# Interface edits in an antibody Fv against Potato virus X TGBp1

The starting design is an antibody Fv with no reliably predicted position on its target, the C-terminal helicase domain of the Potato virus X movement and silencing protein TGBp1. All structures and effects on binding described here come from computation rather than experiment.

Target sequence: ETSFRVPRKVADLIAGCGFDFETNSQEEGHLEITGIFKGPLLGKVIAIDEESETTLSRHGVEFVKPCQVTGLELKVVTIVSAAPIEEIGQSTAFYNAITRSKGLTYVRAGT

Starting design: VH: EVQLVQSGAEVKKPGSSVKVSCKASGGSFSNHLISWVRQAPGQGLEWMGVILLFPAKTNYAQKFQGRVTITADESTSTAYMELSSLRSEDTAVYYCARGDRSGYYLDYWGQGTLVTVSS VL: NFMLTQPHSVSESPGKTVTISCTRSSGSIGDDWVQWYQQRPGSAPTTVIYEDSKRPSGVPDRFSGSIDSSSNSASLTISGLKTEDEADYYCQSSPPFKINLVFGGGTKLTVL

In silico complex, binder last:
């Protein structure tokens, strides 16, 4: 798949995870991966598994699921998962969430 | 080079309002956050609130809820903090500071604006 | 909500090493990043440590930050003290997922 909006750093991550994906975007973007609790939750918060939904709910954090942002372009996204980054990269939910990004992308992952 | 330049010192009477500006230059404003922190004479740093430009969202420290309003104008790269119903204990240096893309920690600080509230 | 407690003042001689503590009152110090700011008299604060232990460009490597989970605290360590290090130092953290900032009370460092 070829995108005109997904930043280069995000496209490189997606391709490295084994998806057939390219971008024509001139934007390098920003991509940061850190632990689930480290750092603030910026932009649109997308929970990609049931455990992360439970964790965010317990902390009173508003979030959406990937299906709720299908087809949208989002300047800043934070993707939250309880799974380690190695498992996240194999997930269709992750692919659907991260390809909404137009600029700044944050991934909060399990250890 | 990012610089945050604040408006000049002000002398105000109790019960009035003050609006301090903070203009970013040398870098982007729109994909960061701007926090306001004040410091009374001889005292420590006190966080007042933040504006996130994306999506547009503000949050205020409970102490200032109802008296503080933080706004921003992306077209001029300027944030504003307005504090109403001023009291003598509001005498302080007011700083704006930019949060890094990855967090709410403050990576660049304005020079400070002294607001003196006296009868 | 939590508080960050710092000693009011510390002092040490030039060339020596000083450590400034920052103890979190409730919750874990590891729940979010700890930052350290330096403020010289009459000046705005500047960042000397972010994300627990990282230094911004231009901050000398004699400044270091660390976390001690057993004492629920963060530390700023300054080795090879210079007279120009005389300043107030503040730690800062946040509750997880919140956009609130919490500052420590500040520590005055005197270099004798």
């Amino acid at each position: 798949e070829t995108s005109f909006r997904v930043p280069r750093k995000v496209a490189d991550l997606i391709a490295g995870c084994g998806f057939d994906f390219e971008t024509n975007s001139q934007e390098e973007g920003h991509l940061e991966i850190t632990g689930i609790f480290k750092g603030p939750l910026l932009g649109k918060v997308i929970a990609i598994d049931e455990e992360s939904e439970t964790t965010l709910s317990r902390h009173g954090v508003e979030f959406v699921k990937p299906c709720q942002v299908t087809g949208l372009e989002l300047k800043v996204v934070t993707i939250v998962s309880a799974a380690p980054i190695e498992e996240i990269g194999q997930s269709t939910a992750f692919y659907n969430a991260i390809t909404r990004s137009k600029g700044l992308t944050y991934v909060r992952a399990g250890t | 080079e990012v610089q945050l330049v604040q408006s000049g010192a002000e002398v105000k009477k109790p019960g009035s309002s003050v609006k301090v500006s903070c203009k970013a230059s040398g870098g982007s404003f729109s994909n960061h956050l701007i926090s306001w922190v004040r410091q009374a004479p001889g005292q420590g740093l006190e966080w007042m609130g933040v504006i996130l430009l994306f999506p547009a969202k503000t949050n205020y420290a409970q102490k200032f809820q109802g008296r503080v309003t933080i706004t921003a104008d992306e077209s001029t790269s300027t944030a504003y903090m307005e504090l109403s119903s001023l009291r003598s204990e509001d005498t302080a240096v007011y700083y704006c500071a930019r949060g890094d893309r990855s967090g709410y920690y403050l990576d660049y600080w304005g020079q400070g604006t002294l607001v003196t509230v006296s009868s | 909500n939590f508080m960050l407690t710092q000693p009011h003042s510390v002092s040490e001689s030039p060339g020596k090493t000083v450590t400034i503590s920052c103890t979190r009152s409730s919750g874990s110090i590891g729940d979010d990043w700890v930052q350290w700011y330096q403020q010289r008299p009459g000046s705005a604060p500047t960042t000397v440590i972010y994300e627990d232990s990282k230094r911004p460009s231009g901050v000398p490597d004699r400044f270091s930050g660390s976390i001690d989970s057993s004492s629920n605290s963060a530390s700023l360590t300054i080795s090879g003290l210079k007279t120009e290090d005389e300043a107030d130092y503040y730690c800062q953290s946040s509750p997880p997922f919140k956009i609130n900032l919490v500052f420590g009370g500040g520590t005055k460092l005197t270099v004798l």

Binder residues are marked HC (heavy chain) or LC (light chain), and numbering runs sequentially along each chain.

## LC D32N/F97N

The first variant replaces LC Asp32 and Phe97, whose partners are unknown, with asparagine. It is predicted to bind more weakly, so the start remains the working design. Its placement is also uncertain, leaving no contacts to explain the loss.

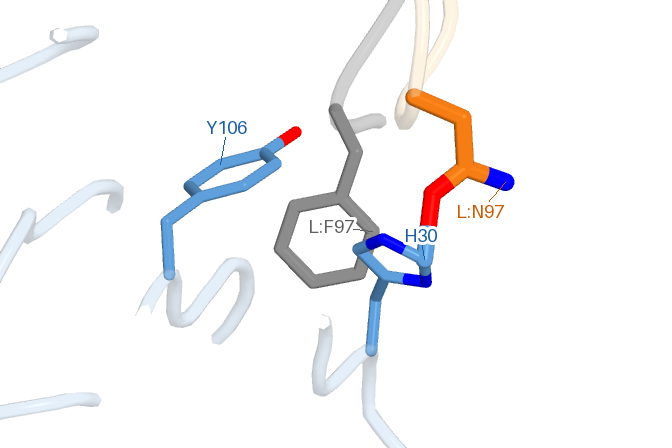
LC F97N near target His30 and Tyr106 (blue), with the old side chain (gray) overlaid on the pose of the new (orange). Dashes in these pictures mark polar contacts in a single prediction; only those that persist from model to model count as bonds in the text.

## HC F54Y/Y104L

HC Phe54 gains a hydroxyl and HC Tyr104 becomes leucine; neither has assignable contacts beforehand. The pair is computed to be unfavorable and is dropped. Without a dependable structure, the cause stays open.

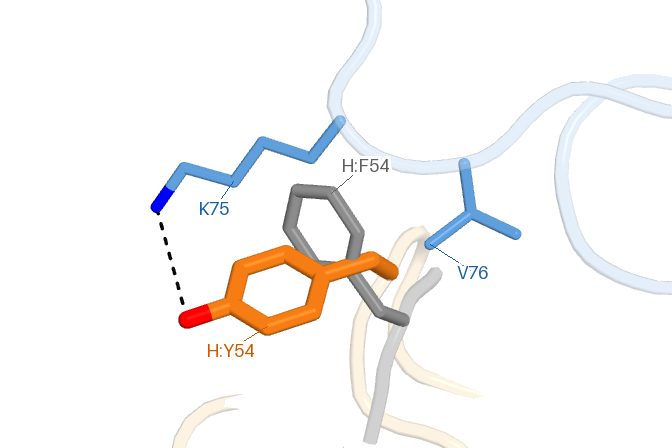
HC F54Y with target Lys75 and Val76.

## HC N31F/G103I

Hydrophobic side chains replace HC Asn31 and Gly103, again without known partners. Predicted binding is about the same, and the start is retained. The added nonpolar surface yields no settled orientation.

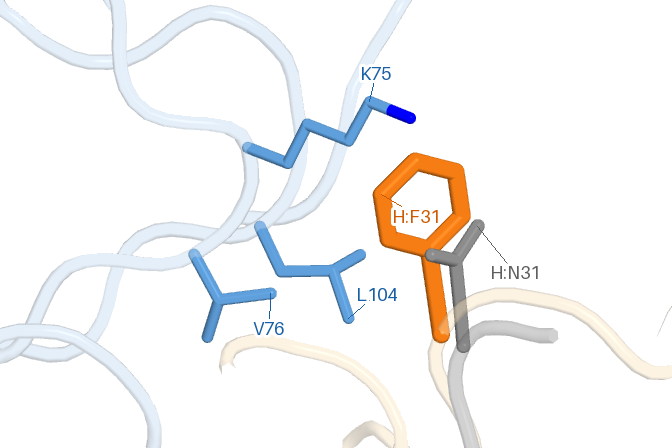
HC N31F with target Lys75, Val76 and Leu104.

## HC P55Q/R101Y

HC Pro55 in CDR-H2 becomes glutamine and HC Arg101 in CDR-H3 becomes tyrosine, both from undefined surroundings. The variant comes out ahead in the prediction and becomes the working design.

The Fv now has a defined placement, with HC Tyr101 against target strand residues His30 and Tyr106, and HC Gln55 grazing target Gly43. Ring packing or a less constrained CDR-H2 backbone could be responsible, but the edits cannot be separated.

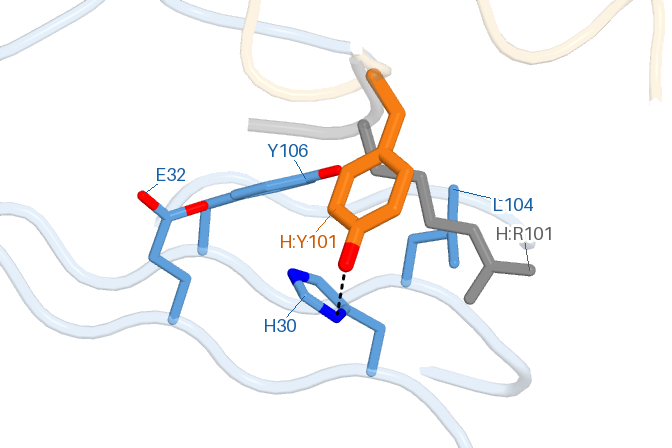
HC R101Y with target His30, Glu32, Leu104 and Tyr106.

## HC Y101S / LC I99L

Serine replaces HC Tyr101, which touches target His30 and Tyr106, and leucine replaces LC Ile99, which rests on target Pro40. The variant is predicted to bind more weakly and is set aside. Its placement becomes uncertain, perhaps because serine offers little packing surface, although the leucine may contribute.

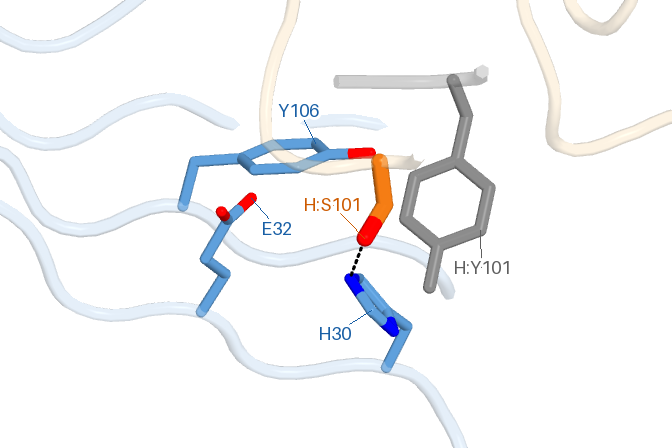
HC Y101S with target His30, Glu32 and Tyr106.

## LC G30D/F97K

LC Gly30, whose backbone hydrogen-bonds to target Lys38, becomes aspartate. Lysine replaces LC Phe97, which reaches from CDR-L3 into a pocket of target Phe37, Leu41, Thr55, Leu56, His59 and Val61. The pair comes out far behind in the prediction. No reliable complex remains, plausibly because burying a charge in this largely nonpolar pocket is costly.

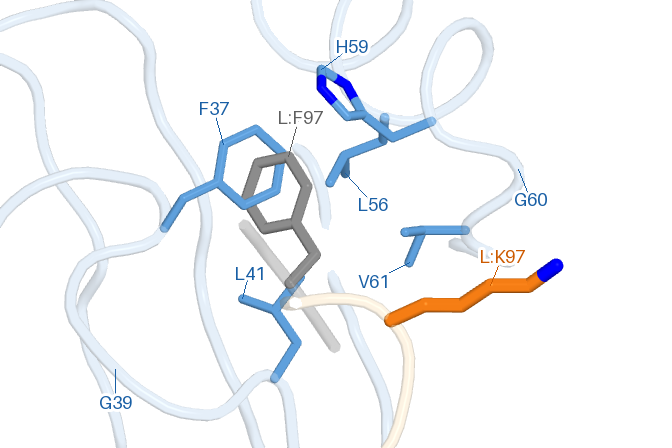
LC F97K with target Phe37, Leu41, Leu56, His59 and Val61.

## HC Y104L / LC F97E

HC Tyr104, lying along target Lys38, Gly39 and Pro40, becomes leucine, while the pocket residue LC Phe97 becomes glutamate. This is computed to be strongly unfavorable. The Fv again loses its defined position, suggesting that negative charge also suits the pocket poorly, though the HC edit may share responsibility.

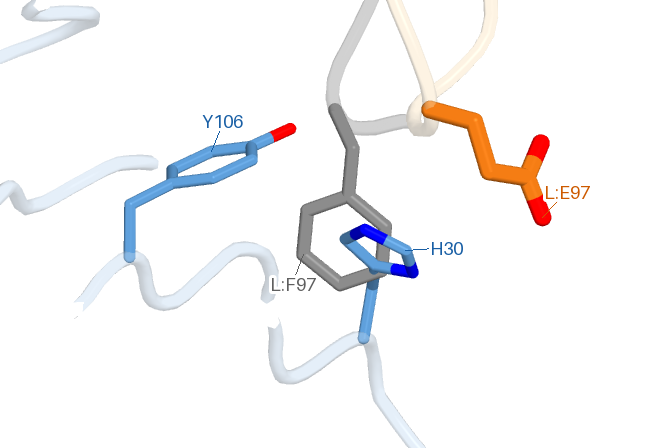
LC F97E near target His30 and Tyr106, with the old binder overlaid on the new pose.

## HC Y101E / LC F97K

Charged residues replace HC Tyr101, beside target His30 and Tyr106, and LC Phe97 in the pocket. Binding is predicted to be much weaker, and the working design stands. No contacts can be assigned, which is consistent with the removal of two aromatic supports.

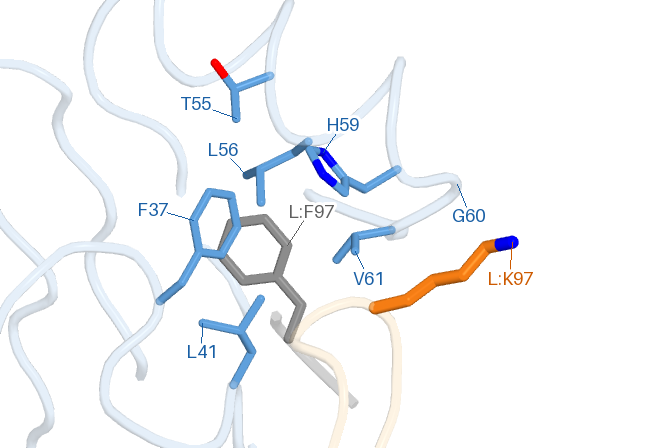
LC F97K with target Phe37, Leu41, Thr55, Leu56 and His59.

## LC D32F

LC Asp32 in CDR-L1, hydrogen-bonded to the backbone of target Gly39, becomes phenylalanine. The variant is predicted to bind slightly more tightly and is carried forward.

The new ring meets target Phe37, as does LC Asp31. LC Trp33 gains a hydrogen bond to the target Lys38 backbone and LC Pro96 reaches target His59, while HC Tyr101 leaves target Tyr106. Better nonpolar packing probably just outweighs what is lost.

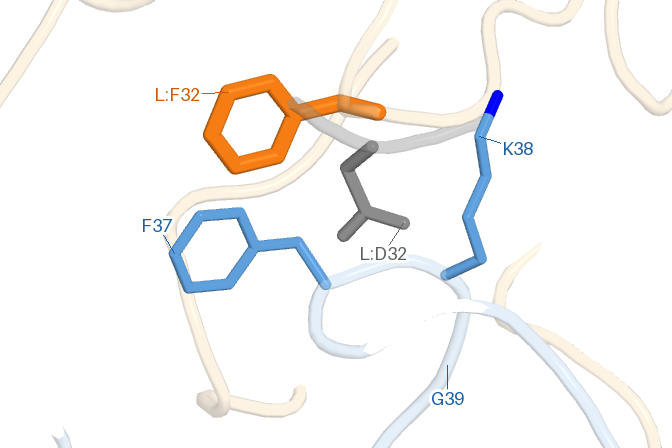
LC D32F with target Phe37, Lys38 and Gly39.

## HC F54M/Q55M

Methionines replace HC Phe54, which contacts target Leu42 and Leu104, and HC Gln55, which skims target Leu42 and Gly43. The pair comes out behind in the prediction and is not kept. HC Met54 touches target Lys75 and Leu104, and HC Met55 touches target Gly43 and Val76. Contacts also appear elsewhere, so they do not readily explain the loss.

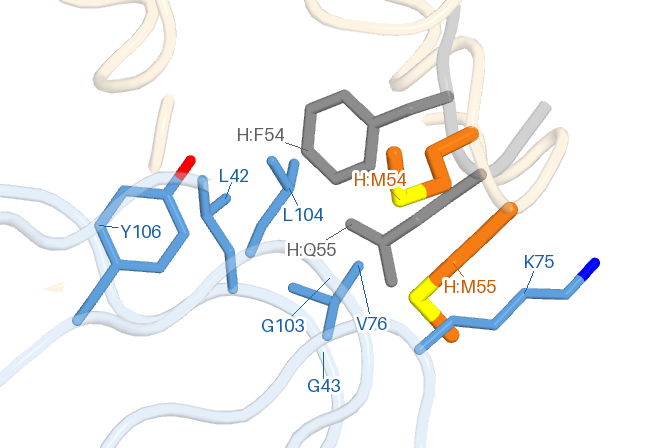
HC F54M/Q55M with target Leu42, Gly43, Lys75, Val76 and Leu104.

## LC D31W/D52Q

LC Asp31, against target Phe37, becomes tryptophan, and LC Asp52, salt-bridged to target Lys38, becomes glutamine. The prediction hardly moves, and neither edit is adopted. LC Trp31 keeps the same partner, while LC Gln52 only brushes the lysine. Gains in the heavy chain may offset the missing salt bridge.

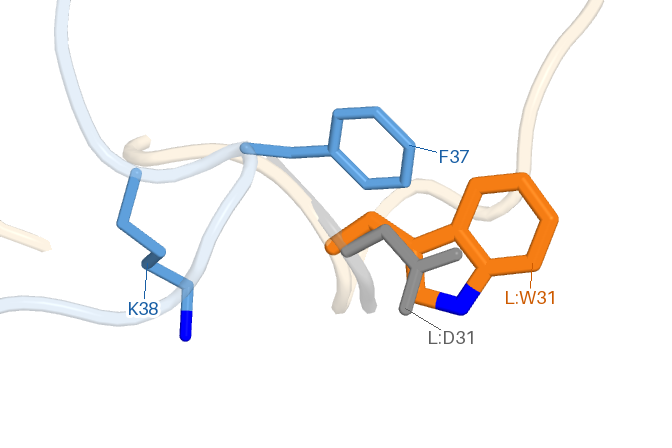
LC D31W with target Phe37 and Lys38.

## HC F54Y / LC F97W

Tyrosine replaces HC Phe54 beside target Leu42 and Leu104, and tryptophan replaces LC Phe97 in the pocket. The combination is computed to be roughly neutral, leaving the working design unchanged.

LC Trp97 retains the pocket contacts and hydrogen-bonds to the target Ile36 backbone, while HC Tyr54 meets target Lys75, Val76 and Leu104. The pocket appears to accept a larger ring, but LC Asp31, Phe32 and Pro96 lose their packing, possibly cancelling any benefit.

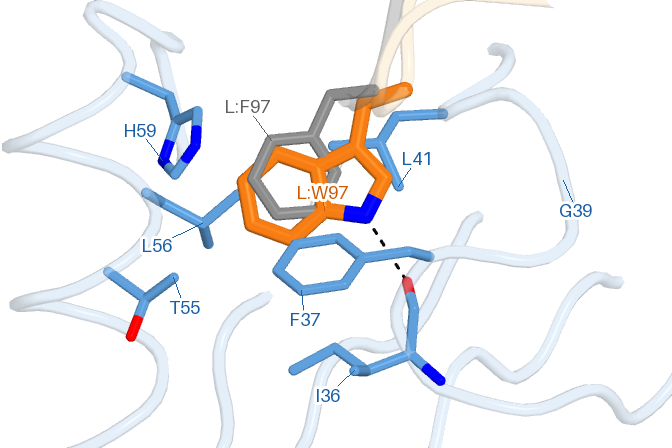
LC F97W with target Ile36, Phe37, Leu41, Leu56 and His59.

## HC S102R / LC I99K

HC Ser102, at the edge of target Glu32, becomes arginine, and LC Ile99, on target Pro40, becomes lysine. The variant comes out about level in the prediction and is not retained. HC Arg102 forms a salt bridge with target Glu32 and touches Pro40, but reduced packing by LC Lys99, HC Phe54 and HC Tyr104 may balance this.

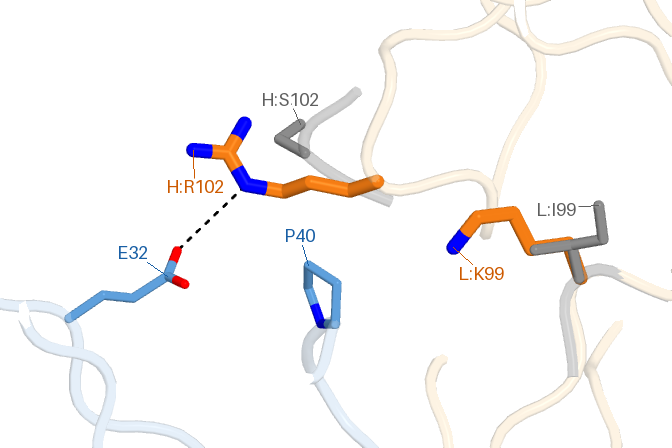
HC S102R / LC I99K near target Glu32 and Pro40, with the old binder overlaid on the new pose.

## HC Y101R / LC I99P

HC Tyr101, now resting on target Leu104, returns to arginine, and LC Ile99, on target Pro40, becomes proline. The pair is computed to be favorable and enters the working design.

HC Arg101 lies against target His30, and its backbone hydrogen-bonds to target Tyr106. HC Gln55 gains a bond to the target Gly43 backbone. LC Pro99 makes only glancing contact, so any contribution may come from stiffening CDR-L3. A ring at HC position 101 seems dispensable here.

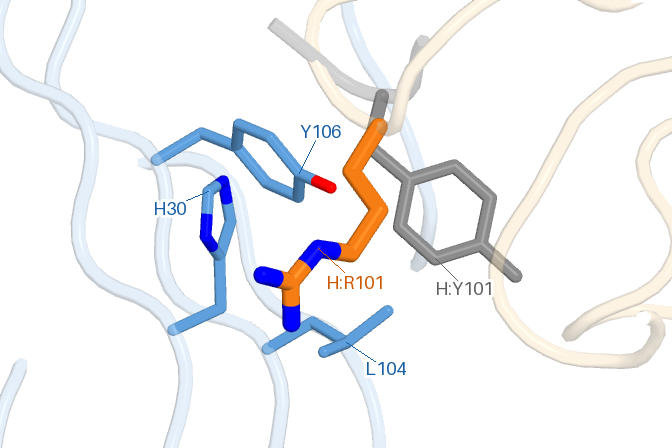
HC Y101R with target His30, Leu104 and Tyr106.

## HC R101Q/Y104V

Glutamine replaces HC Arg101, which contacts target His30 and Tyr106, and valine replaces HC Tyr104, which covers target Gly39 and Pro40. This variant is predicted to bind more tightly, and both edits are kept.

HC Gln101 preserves the arginine's contacts and adds a hydrogen bond to target His30, a possible source of the gain. HC Val104 scarcely reaches target Gly39, and LC Trp33 loses its bond to the target Lys38 backbone.

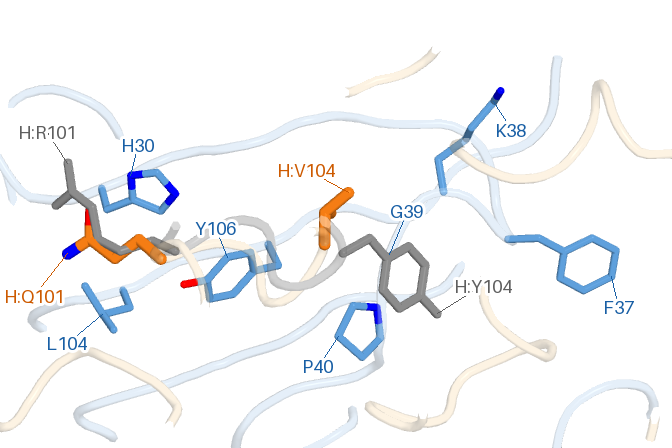
HC R101Q/Y104V with target His30, Lys38, Gly39, Pro40 and Tyr106.

## HC Q55V/V104Y

HC Gln55, bonded to the target Gly43 backbone, becomes valine, and HC Val104, near target Gly39, reverts to tyrosine. Predicted binding is essentially unchanged, so the working design stays. HC Val55 meets target Val76, and HC Tyr104 spans target Lys38 to Pro40. The two edits may be individually neutral or may cancel.

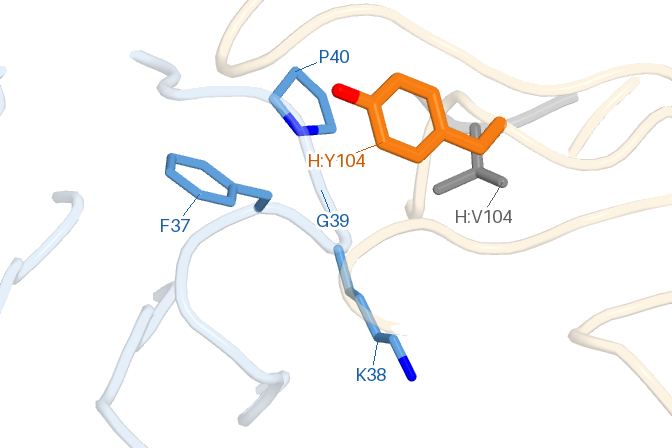
HC V104Y with target Phe37, Lys38, Gly39 and Pro40.

## HC V104Y

HC Val104, in marginal contact with target Gly39, becomes tyrosine on its own. The variant comes out behind in the prediction, and valine stays.

The ring covers target Gly39 and Pro40, and LC Trp33 regains its hydrogen bond. However, LC Asp31, Phe32 and Pro99 lose contacts with target Phe37, Lys38 and Pro40, respectively. Tyrosine may therefore disturb the light chain's fit in this background, a cost that HC Q55V apparently offsets in the preceding variant.

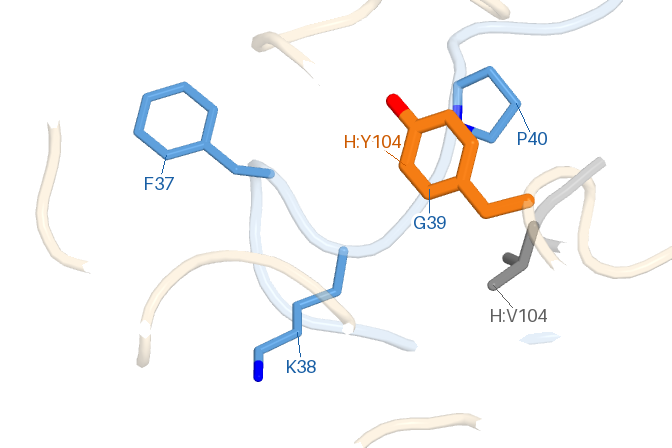
HC V104Y beside target Phe37, Lys38, Gly39 and Pro40.

## The final design and what the target favors

The best design of the series carries HC P55Q/R101Q/Y104V and LC D32F/I99P. It is predicted to bind far more tightly than the start, with moderate confidence in the modelled interface.

Final design: VH: EVQLVQSGAEVKKPGSSVKVSCKASGGSFSNHLISWVRQAPGQGLEWMGVILLFQAKTNYAQKFQGRVTITADESTSTAYMELSSLRSEDTAVYYCARGDQSGVYLDYWGQGTLVTVSS VL: NFMLTQPHSVSESPGKTVTISCTRSSGSIGDFWVQWYQQRPGSAPTTVIYEDSKRPSGVPDRFSGSIDSSSNSASLTISGLKTEDEADYYCQSSPPFKPNLVFGGGTKLTVL

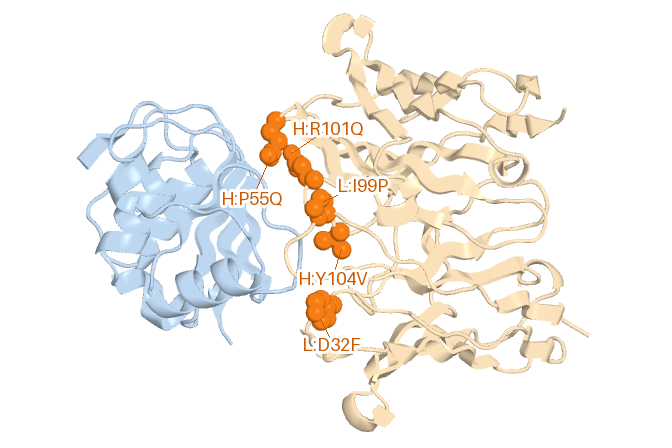
The final complex, with the target pale blue, the binder pale orange and side chains that differ from the start as orange spheres.

The predictions favor an aromatic residue at LC position 97, seated between the target loop bearing Ile36, Phe37 and Leu41 and the helix bearing Thr55, Leu56 and His59. Nearby, they slightly prefer LC Phe32 to aspartate against target Phe37. Target Lys38 is held by backbone hydrogen bonds from CDR-L1 and a salt bridge from LC Asp52, while LC Pro99 sits by target Pro40.

In the heavy chain, the favored arrangement places HC Phe54 on target Leu42 and Val76, with HC Gln55 bonded to the target Gly43 backbone. HC position 101 appears to need enough length to reach target His30, as glutamine does while also hydrogen-bonding. At HC position 104, compact valine is preferred to tyrosine when HC Gln55 is present.

The predictions argue most strongly against charge at LC position 97, which accompanies every large loss, although never as the sole edit. Variants with serine or glutamate at HC position 101, leucine at HC position 104, or paired methionines in CDR-H2 also fall behind, with the same caveat. New contacts alone do not ensure tighter predicted binding, particularly when packing is lost elsewhere.